# Fitting an antibody Fv to a charged helical site on a bacterial dehydrogenase domain

This site posed a problem of mixed chemistry. Acidic and basic side chains lay beside leucine and isoleucine on two helical stretches and a short loop, so a binder had to cover greasy surface while accommodating the charges around it. The target was a bacterial D-isomer specific 2-hydroxyacid dehydrogenase catalytic domain-containing protein. All structures and binding effects described here were computed, and none was measured in a laboratory.

Target sequence: MIRILIADRLSAKTMDLLNEIPEFETSEKIGLSSAQLQEEIKNADALIISGSMPLSEEILNQGGDLKLIVRSSGGSGPIDTAAAQSKNIEIRTAEGHHTAQSGEKLEETIEIDVIAILKEFFNV

Starting Fv: VH: QVQLKQSGAELMKPGASVKISCKATGYDFAVYFIEWVKQRPGHGLEWIGEILPVFSMINYNEKFKGKATLTADTSSNTAYMQLSSLTSEDSAVYYCARRLLNSYGSGGGGGKEFWGQGTSVTVSS VL: DIQLTQSPASLSASVGETVTITCRASGNAKNSLAWYQQKQGKSPQLLVYNAANLADGVPSRFSGSGSGTQYSLKINSLQPEDFGNYYCQHRHKRTATFGGGTKLELK

Modelled complex:
Amino acid sequence: MIRILIADRLSAKTMDLLNEIPEFETSEKIGLSSAQLQEEIKNADALIISGSMPLSEEILNQGGDLKLIVRSSGGSGPIDTAAAQSKNIEIRTAEGHHTAQSGEKLEETIEIDVIAILKEFFNV
Amino acid sequence: QVQLKQSGAELMKPGASVKISCKATGYDFAVYFIEWVKQRPGHGLEWIGEILPVFSMINYNEKFKGKATLTADTSSNTAYMQLSSLTSEDSAVYYCARRLLNSYGSGGGGGKEFWGQGTSVTVSS
Amino acid sequence: DIQLTQSPASLSASVGETVTITCRASGNAKNSLAWYQQKQGKSPQLLVYNAANLADGVPSRFSGSGSGTQYSLKINSLQPEDFGNYYCQHRHKRTATFGGGTKLELK
Repeated sequence: MIRILIADRLSAKTMDLLNEIPEFETSEKIGLSSAQLQEEIKNADALIISGSMPLSEEILNQGGDLKLIVRSSGGSGPIDTAAAQSKNIEIRTAEGHHTAQSGEKLEETIEIDVIAILKEFFNV
Repeated sequence: QVQLKQSGAELMKPGASVKISCKATGYDFAVYFIEWVKQRPGHGLEWIGEILPVFSMINYNEKFKGKATLTADTSSNTAYMQLSSLTSEDSAVYYCARRLLNSYGSGGGGGKEFWGQGTSVTVSS
Repeated sequence: DIQLTQSPASLSASVGETVTITCRASGNAKNSLAWYQQKQGKSPQLLVYNAANLADGVPSRFSGSGSGTQYSLKINSLQPEDFGNYYCQHRHKRTATFGGGTKLELK
């Protein structure tokens, strides 16, 4: 089982789709303090979090089994990339795509991209 | 309104292949499973497999691996099932359906499934 | 793999009667059990999912119950449109399996 910590709210549809993937064990924990996040990531293989959330060295050092962080929403929260690299943590940002009909980005495609990144990274 | 419309009846020779279509309208085709079900005359329902188009995530009943091939075309909102090396055992009505997500008991509230009208395949002797 | 055994295989009843159809799983189905109705010449239709949840638009005279290895579909006060075939289905991980079916006929 691949342990996915979901710390940014995803739509009910996206959560339902994640639950269709038997290799994934999801845990939804919204509104965590820095201290709570540090505790929760100890038991995670991947973290889904707001793009505005700062990812300090202090936080990243707690993720002993953590392999992947996916930023699931917009924002420019600072990331200690040196700390992430030293811990072999990959950081990806979920992006949407434009529809063929309108050329406008669909908000739901961002959350679908979260799932696509998880499946690709863990080869499931 | 959600609708699944299947291709018409097929009369086939043994050893041939047939491709059945299931055109979806009224919903976001890419993010729902389409499952396929076989029903032979005088028999019950058999689950063949399913596809989630956005990820090309395909699950087969082991019995139908090598017999059935599931694909989807998101540009036309159409799911397909190809049956190969046809025999008389393949003569049946085949249904496509959009199933409920979250069928493993996690909550989501009420829901509804949508079924195609069925496609009759007859393999001559 | 979990196998499903439905009983009875066929059942005759009159309009207004209450009937119960059972589905026995060869192992713990963990409430991942659905019931389907198929009328003559029609596509199957979902009645119940997750053992006891009525699908949208299904009349309240239908009810599902059970847990573990034993599940039931109850139809109170049968109506003329209720005659047909009934199937249970179990879904686990990436597969689904149907029961053998129960034919409900007008007595």

Numbering runs sequentially along each chain and follows no antibody scheme. In the starting model, the heavy chain lay against both helical stretches, with heavy Arg99 forming a salt bridge to target Glu20, while light CDR-L3 met the loop at target Pro22 and Glu23. The starting design served as the first running best.

## Heavy F55V

The binder was altered by heavy F55V, and its predicted grip on the target was greatly loosened. In CDR-H2, heavy Phe55 had rested against target Ile112, Ile115, Ala116 and Lys119. With valine, no reliable pose emerged. A short, branched side chain probably could not span the nonpolar surface that the ring had covered.

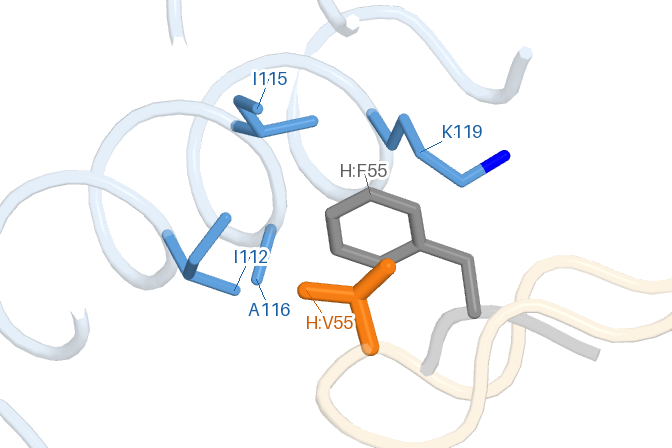
Heavy F55V beside target Ile112, Ile115, Ala116 and Lys119, with the old side chain gray, the new one orange and target residues blue. Dashes in these pictures mark polar contacts in a single prediction; the description keeps to bonds found in a majority of the models.

## Heavy L100F

Heavy L100F was modeled next, and it appeared to impair binding severely. Heavy Leu100, in CDR-H3, had only grazed target Glu20, yet the variant could not be placed with confidence. So faint a contact does not explain the loss, although the ring may have disturbed the shape of the loop.

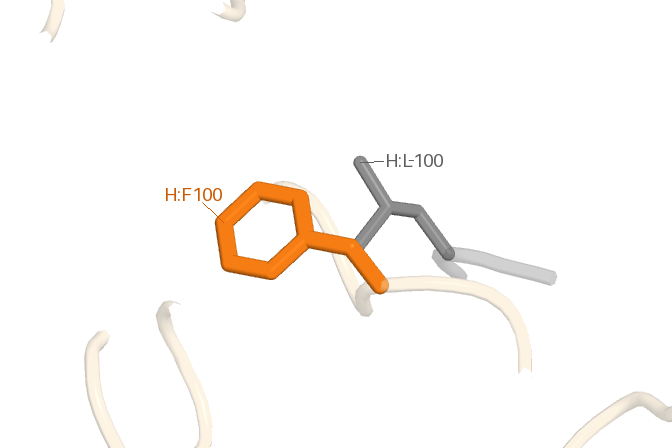
Heavy L100F, with no target residue near enough to be drawn.

## Heavy L101Y

For the binder carrying heavy L101Y, predicted association was strongly disfavored relative to the running best. Heavy Leu101 in CDR-H3 had lain along target Lys13, Asp16 and Leu17, whereas the tyrosine variant had no dependable pose. A broad, rigid ring may have fitted poorly where an aliphatic chain had followed the helix.

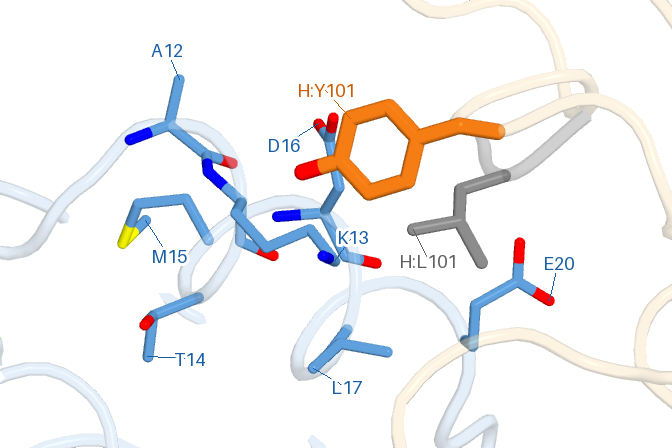
Heavy L101Y laid onto the earlier design's pose, with target residues including Lys13, Asp16, Leu17 and Glu20.

## Heavy F33K

Heavy F33K loosened the modeled grip drastically. Heavy Phe33 in CDR-H1 had leaned on target Glu20, and the lysine variant's placement was uncertain. A positive charge near glutamate looks attractive on paper, but the ring probably supplied packing that a thin chain could not, and heavy Arg99 already paired with that carboxylate.

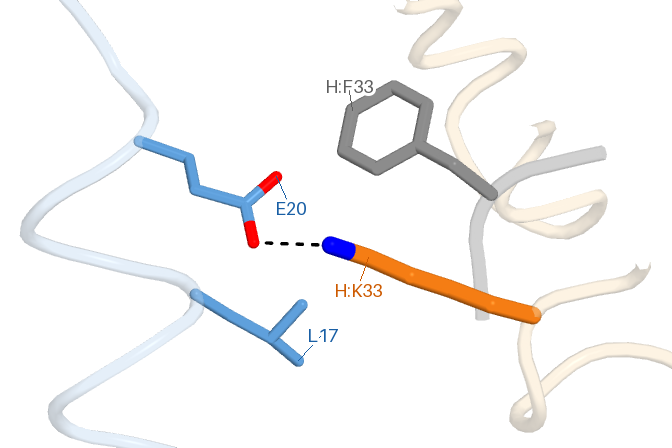
Heavy F33K with target Leu17 and Glu20.

## Light R94V

Modeling light R94V suggested a major impairment of binding. In CDR-L3, light Arg94 had both covered target Pro22 and formed a salt bridge with target Glu23. No trustworthy pose remained with valine, which has neither the reach nor the charge of arginine. Either loss could have contributed.

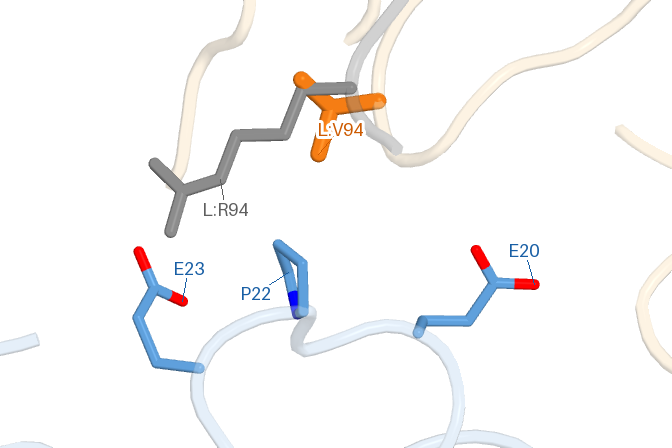
Light R94V laid onto the earlier design's pose, with target Glu20, Pro22 and Glu23.

## Heavy V31I

With heavy V31I, computed association was far less favorable than for the running best. Heavy Val31 in CDR-H1 had touched target Lys13 and Ile112, bridging the two helical stretches. Isoleucine adds just one carbon, but the complex could no longer be modeled confidently. The space may have been tight, though the contacts alone do not establish that.

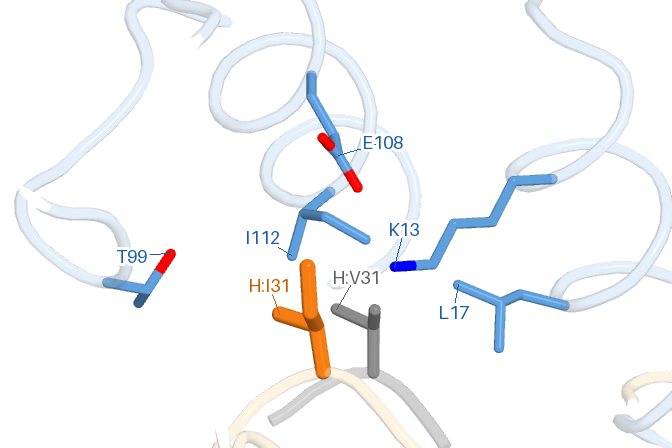
Heavy V31I among target residues including Lys13, Leu17, Glu108 and Ile112.

## Heavy L101G

Changing the binder by heavy L101G greatly weakened its predicted hold. Glycine removed the side chain that had met target Lys13, Asp16 and Leu17, and no convincing pose was found. Lost contact and a floppier CDR-H3 were both plausible causes. With every mutation so far set aside, the starting design remained the running best.

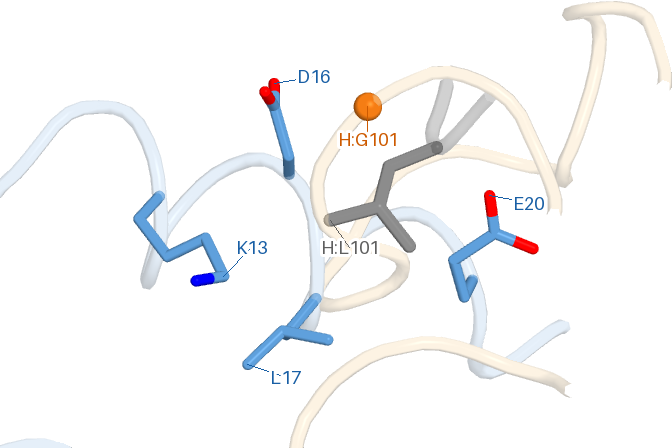
Heavy L101G laid onto the earlier design's pose, with target Lys13, Asp16, Leu17 and Glu20.

## Heavy N102K

The next model carried heavy N102K, which appeared to enhance binding. Heavy Asn102 in CDR-H3 had rested on target Asp16 and made a backbone hydrogen bond to target Glu20. Lysine kept that bond and shifted its packing to Glu20. Its long chain and positive charge probably suited this acidic stretch, although it showed no salt bridge. This variant became the running best.

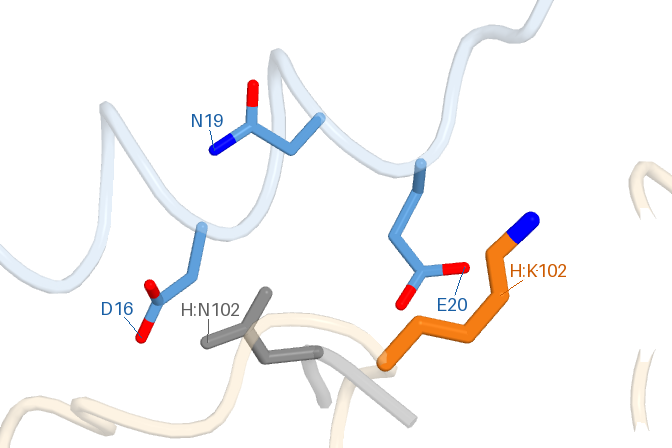
Heavy N102K with target Asp16, Asn19 and Glu20.

## Heavy K102Q

For the variant with heavy K102Q, predicted association was disfavored relative to the running best. Glutamine preserved the backbone hydrogen bond to target Glu20 but lost the packing against it, and a new contact between heavy Tyr104 and target Asn19 did not compensate. Both neutral amides had now trailed lysine, suggesting that length, charge or both mattered. Lysine was retained.

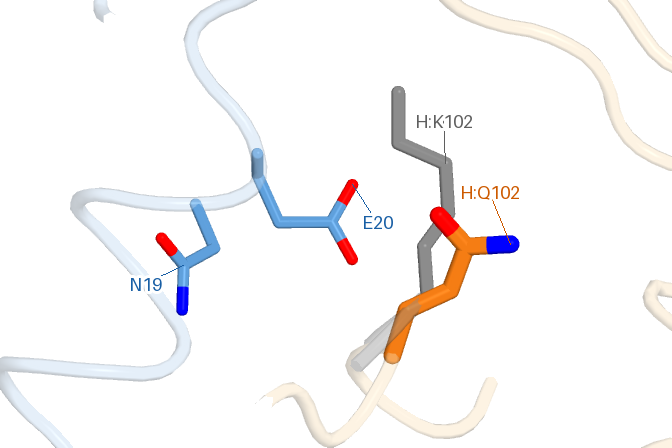
Heavy K102Q with target Asn19 and Glu20.

## Heavy Y32D

The binder was altered by heavy Y32D, and its computed grip slackened sharply. In the running best, heavy Tyr32 of CDR-H1 both packed against target Lys13 and hydrogen-bonded to it. Aspartate made a salt bridge with that lysine instead, but the pose shifted.

Heavy Leu101 and Lys102 lost their contacts with target Glu20, and heavy Glu50 came close to that like-charged residue. Heavy Ser103 gained packing on target Ala12 and a backbone hydrogen bond to target Asp16. These gains apparently could not repay the disruption around Glu20, and the mutation was dropped.

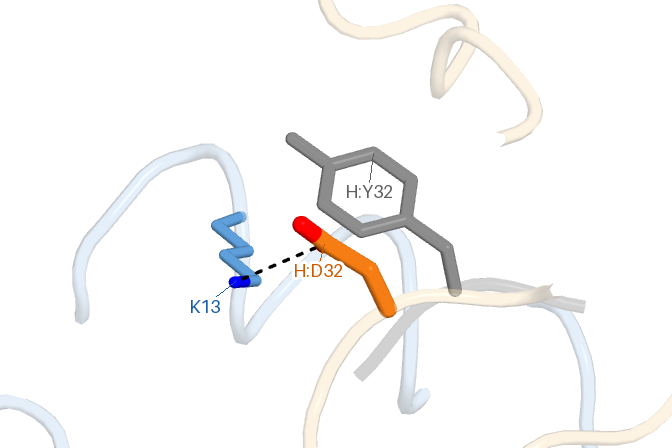
Heavy Y32D with target Lys13.

## Heavy F55M

When heavy F55M was modeled, binding appeared to suffer badly. Methionine still reached target Ile115 and Lys119, but gave up the contacts that phenylalanine had made with target Ile112 and Ala116. Taken with valine, this suggested that hydrophobicity alone was insufficient and that the patch needed the breadth of a ring. Heavy Phe55 stayed.

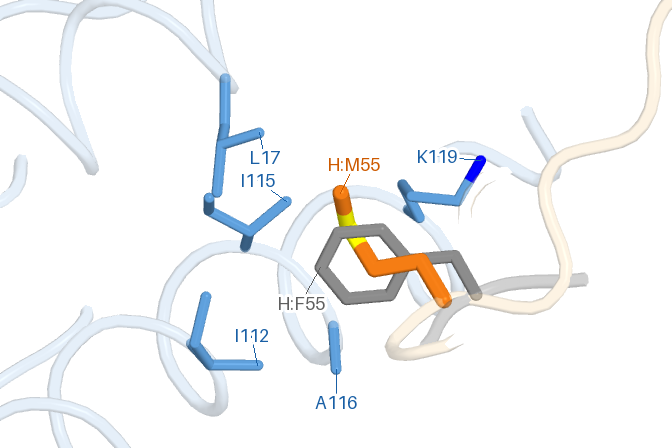
Heavy F55M with target Leu17, Ile112, Ile115, Ala116 and Lys119.

## Heavy L101R

For the binder carrying heavy L101R, predicted association was favored over the running best. Heavy Leu101 had by then been lying against target Lys13 and Glu20. Arginine instead packed against target Asp16 and formed a salt bridge with it, while heavy Ser103 gained a hydrogen bond to the same aspartate. On target Lys13, the backbone hydrogen bond from heavy Val31 and the packing from heavy Tyr32 were lost.

Unlike tyrosine or glycine, arginine offers a flexible aliphatic stem with a positive tip, which plausibly suited this spot, though those two had been tried without heavy Lys102. The new running best carried heavy L101R+N102K.

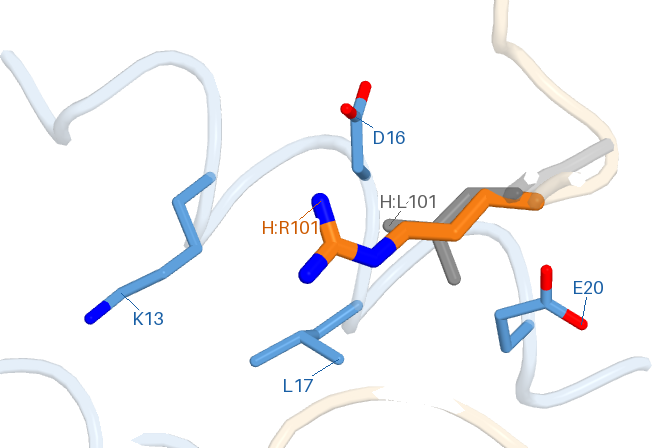
Heavy L101R with target Lys13, Asp16, Leu17 and Glu20.

## Light R94L

Light R94L left the predicted grip much looser. Light Arg94 had kept its packing on target Pro22 and its salt bridge to target Glu23, while sitting near the like-charged target Lys119. Leucine removed that potential repulsion but yielded no credible pose. As with valine, a nonpolar side chain seemed a poor replacement for the charged partner of Glu23, so arginine was kept.

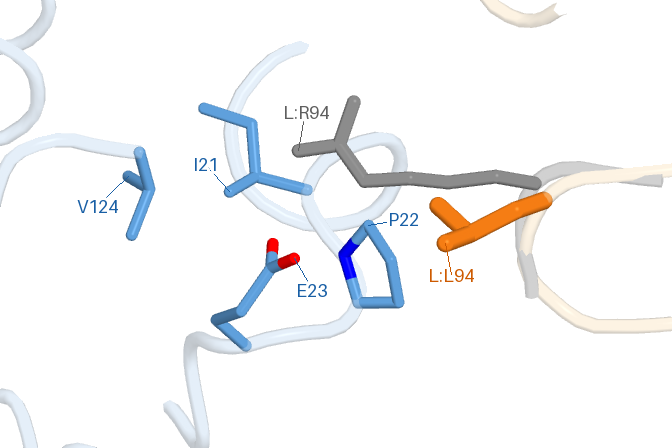
Light R94L laid onto the earlier design's pose, with target Ile21, Pro22, Glu23 and Val124.

## Heavy S103T

Heavy S103T appeared to leave modeled binding essentially unaffected. Threonine maintained the hydrogen bond that heavy Ser103 in CDR-H3 had made to target Asp16, and added packing and hydrogen bonding with target Asn19. Heavy Gly105 also gained a backbone hydrogen bond to Asp16. The extra contacts brought no clear benefit, perhaps because exposed polar groups bond about as well to water. Serine stayed.

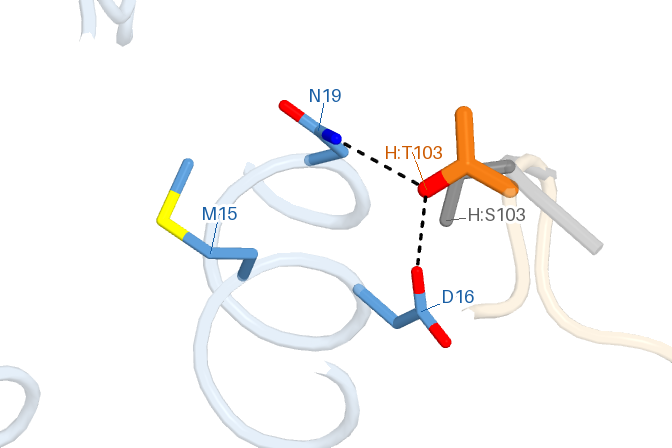
Heavy S103T with target Met15, Asp16 and Asn19.

## Light R94K

With light R94K, computed association fell behind the running best, though less steeply than with valine or leucine. Lysine retained the packing on target Pro22 and the salt bridge to target Glu23, and avoided the close approach to target Lys119. These contacts do not explain the decline. Arginine's flat guanidinium group may simply have offered better geometry, and it was retained.

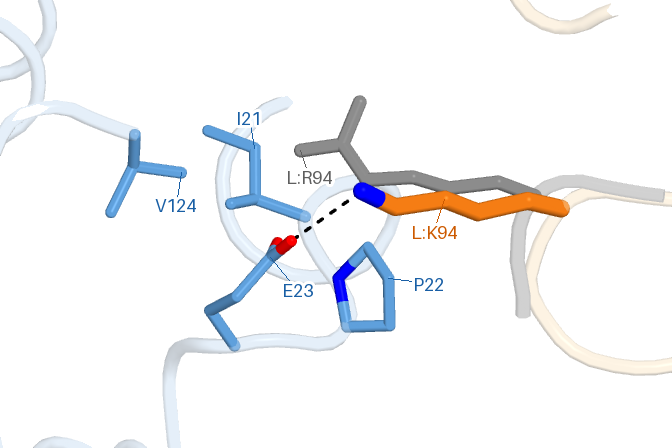
Light R94K with target Ile21, Pro22, Glu23 and Val124.

## Light K30N

The binder was altered by light K30N, and its predicted grip stayed about as it was. Neither lysine nor asparagine at this CDR-L1 position made a persistent contact with the target, so the charge probably mattered little there. The mutation was not carried forward.

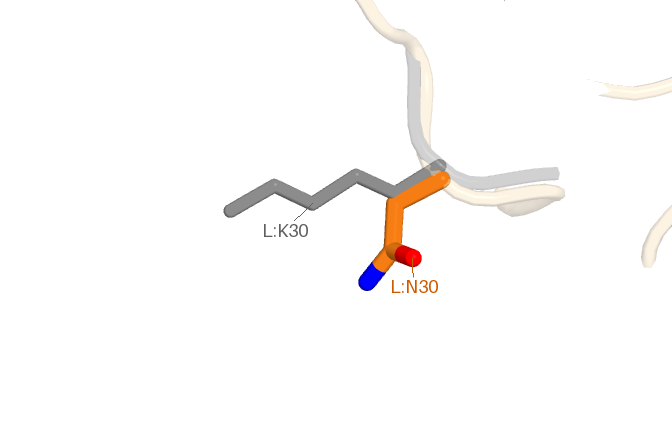
Light K30N, with no target residue within drawing distance.

## What this target wants from a binder

The best design overall was heavy L101R+N102K, with the light chain unchanged. It was predicted to bind far better than the starting Fv, and its interface was modeled with confidence.

Final Fv: VH: QVQLKQSGAELMKPGASVKISCKATGYDFAVYFIEWVKQRPGHGLEWIGEILPVFSMINYNEKFKGKATLTADTSSNTAYMQLSSLTSEDSAVYYCARRLRKSYGSGGGGGKEFWGQGTSVTVSS VL: DIQLTQSPASLSASVGETVTITCRASGNAKNSLAWYQQKQGKSPQLLVYNAANLADGVPSRFSGSGSGTQYSLKINSLQPEDFGNYYCQHRHKRTATFGGGTKLELK

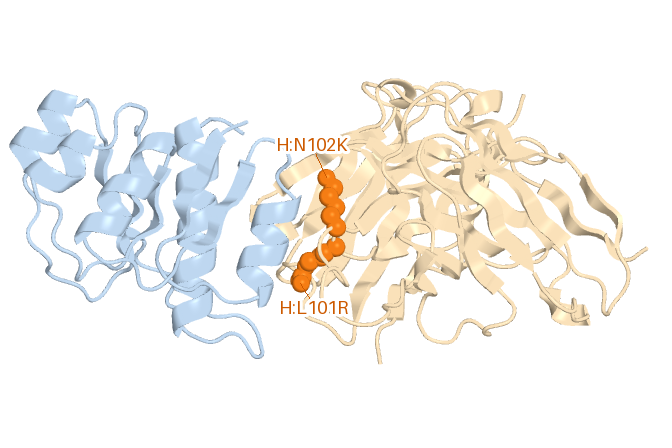
The whole final complex, with the target pale blue, the binder pale orange and the side chains of heavy L101R+N102K as orange spheres.

The predictions favored long, positive side chains facing the target's acidic residues: heavy Arg101 at Asp16, heavy Arg99 and Lys102 at Glu20, and light Arg94 at Glu23. Either serine or threonine at heavy position 103 could supply a further hydrogen bond to Asp16.

They also favored closely matched packing, with heavy Phe55 spread across target Ile112, Ile115, Ala116 and Lys119, and heavy Phe33 against target Glu20. In the final model, heavy Val31 and Leu52 covered target Leu17, heavy Met57 met target Ile21, and light Lys93 and Arg94 lay on target Pro22. Of these, heavy Leu52, heavy Met57 and light Lys93 were never varied, nor was heavy Arg99.

The models argued against trading the rings at heavy positions 32, 33 and 55 for the charged or aliphatic residues tried, adding bulk at heavy 31 or 100, placing tyrosine or glycine at heavy 101, and replacing light Arg94, even with lysine. Added charge improved predicted binding where CDR-H3 faced the acidic side of the helix, and it seemed to pay only when the surrounding fit was largely preserved.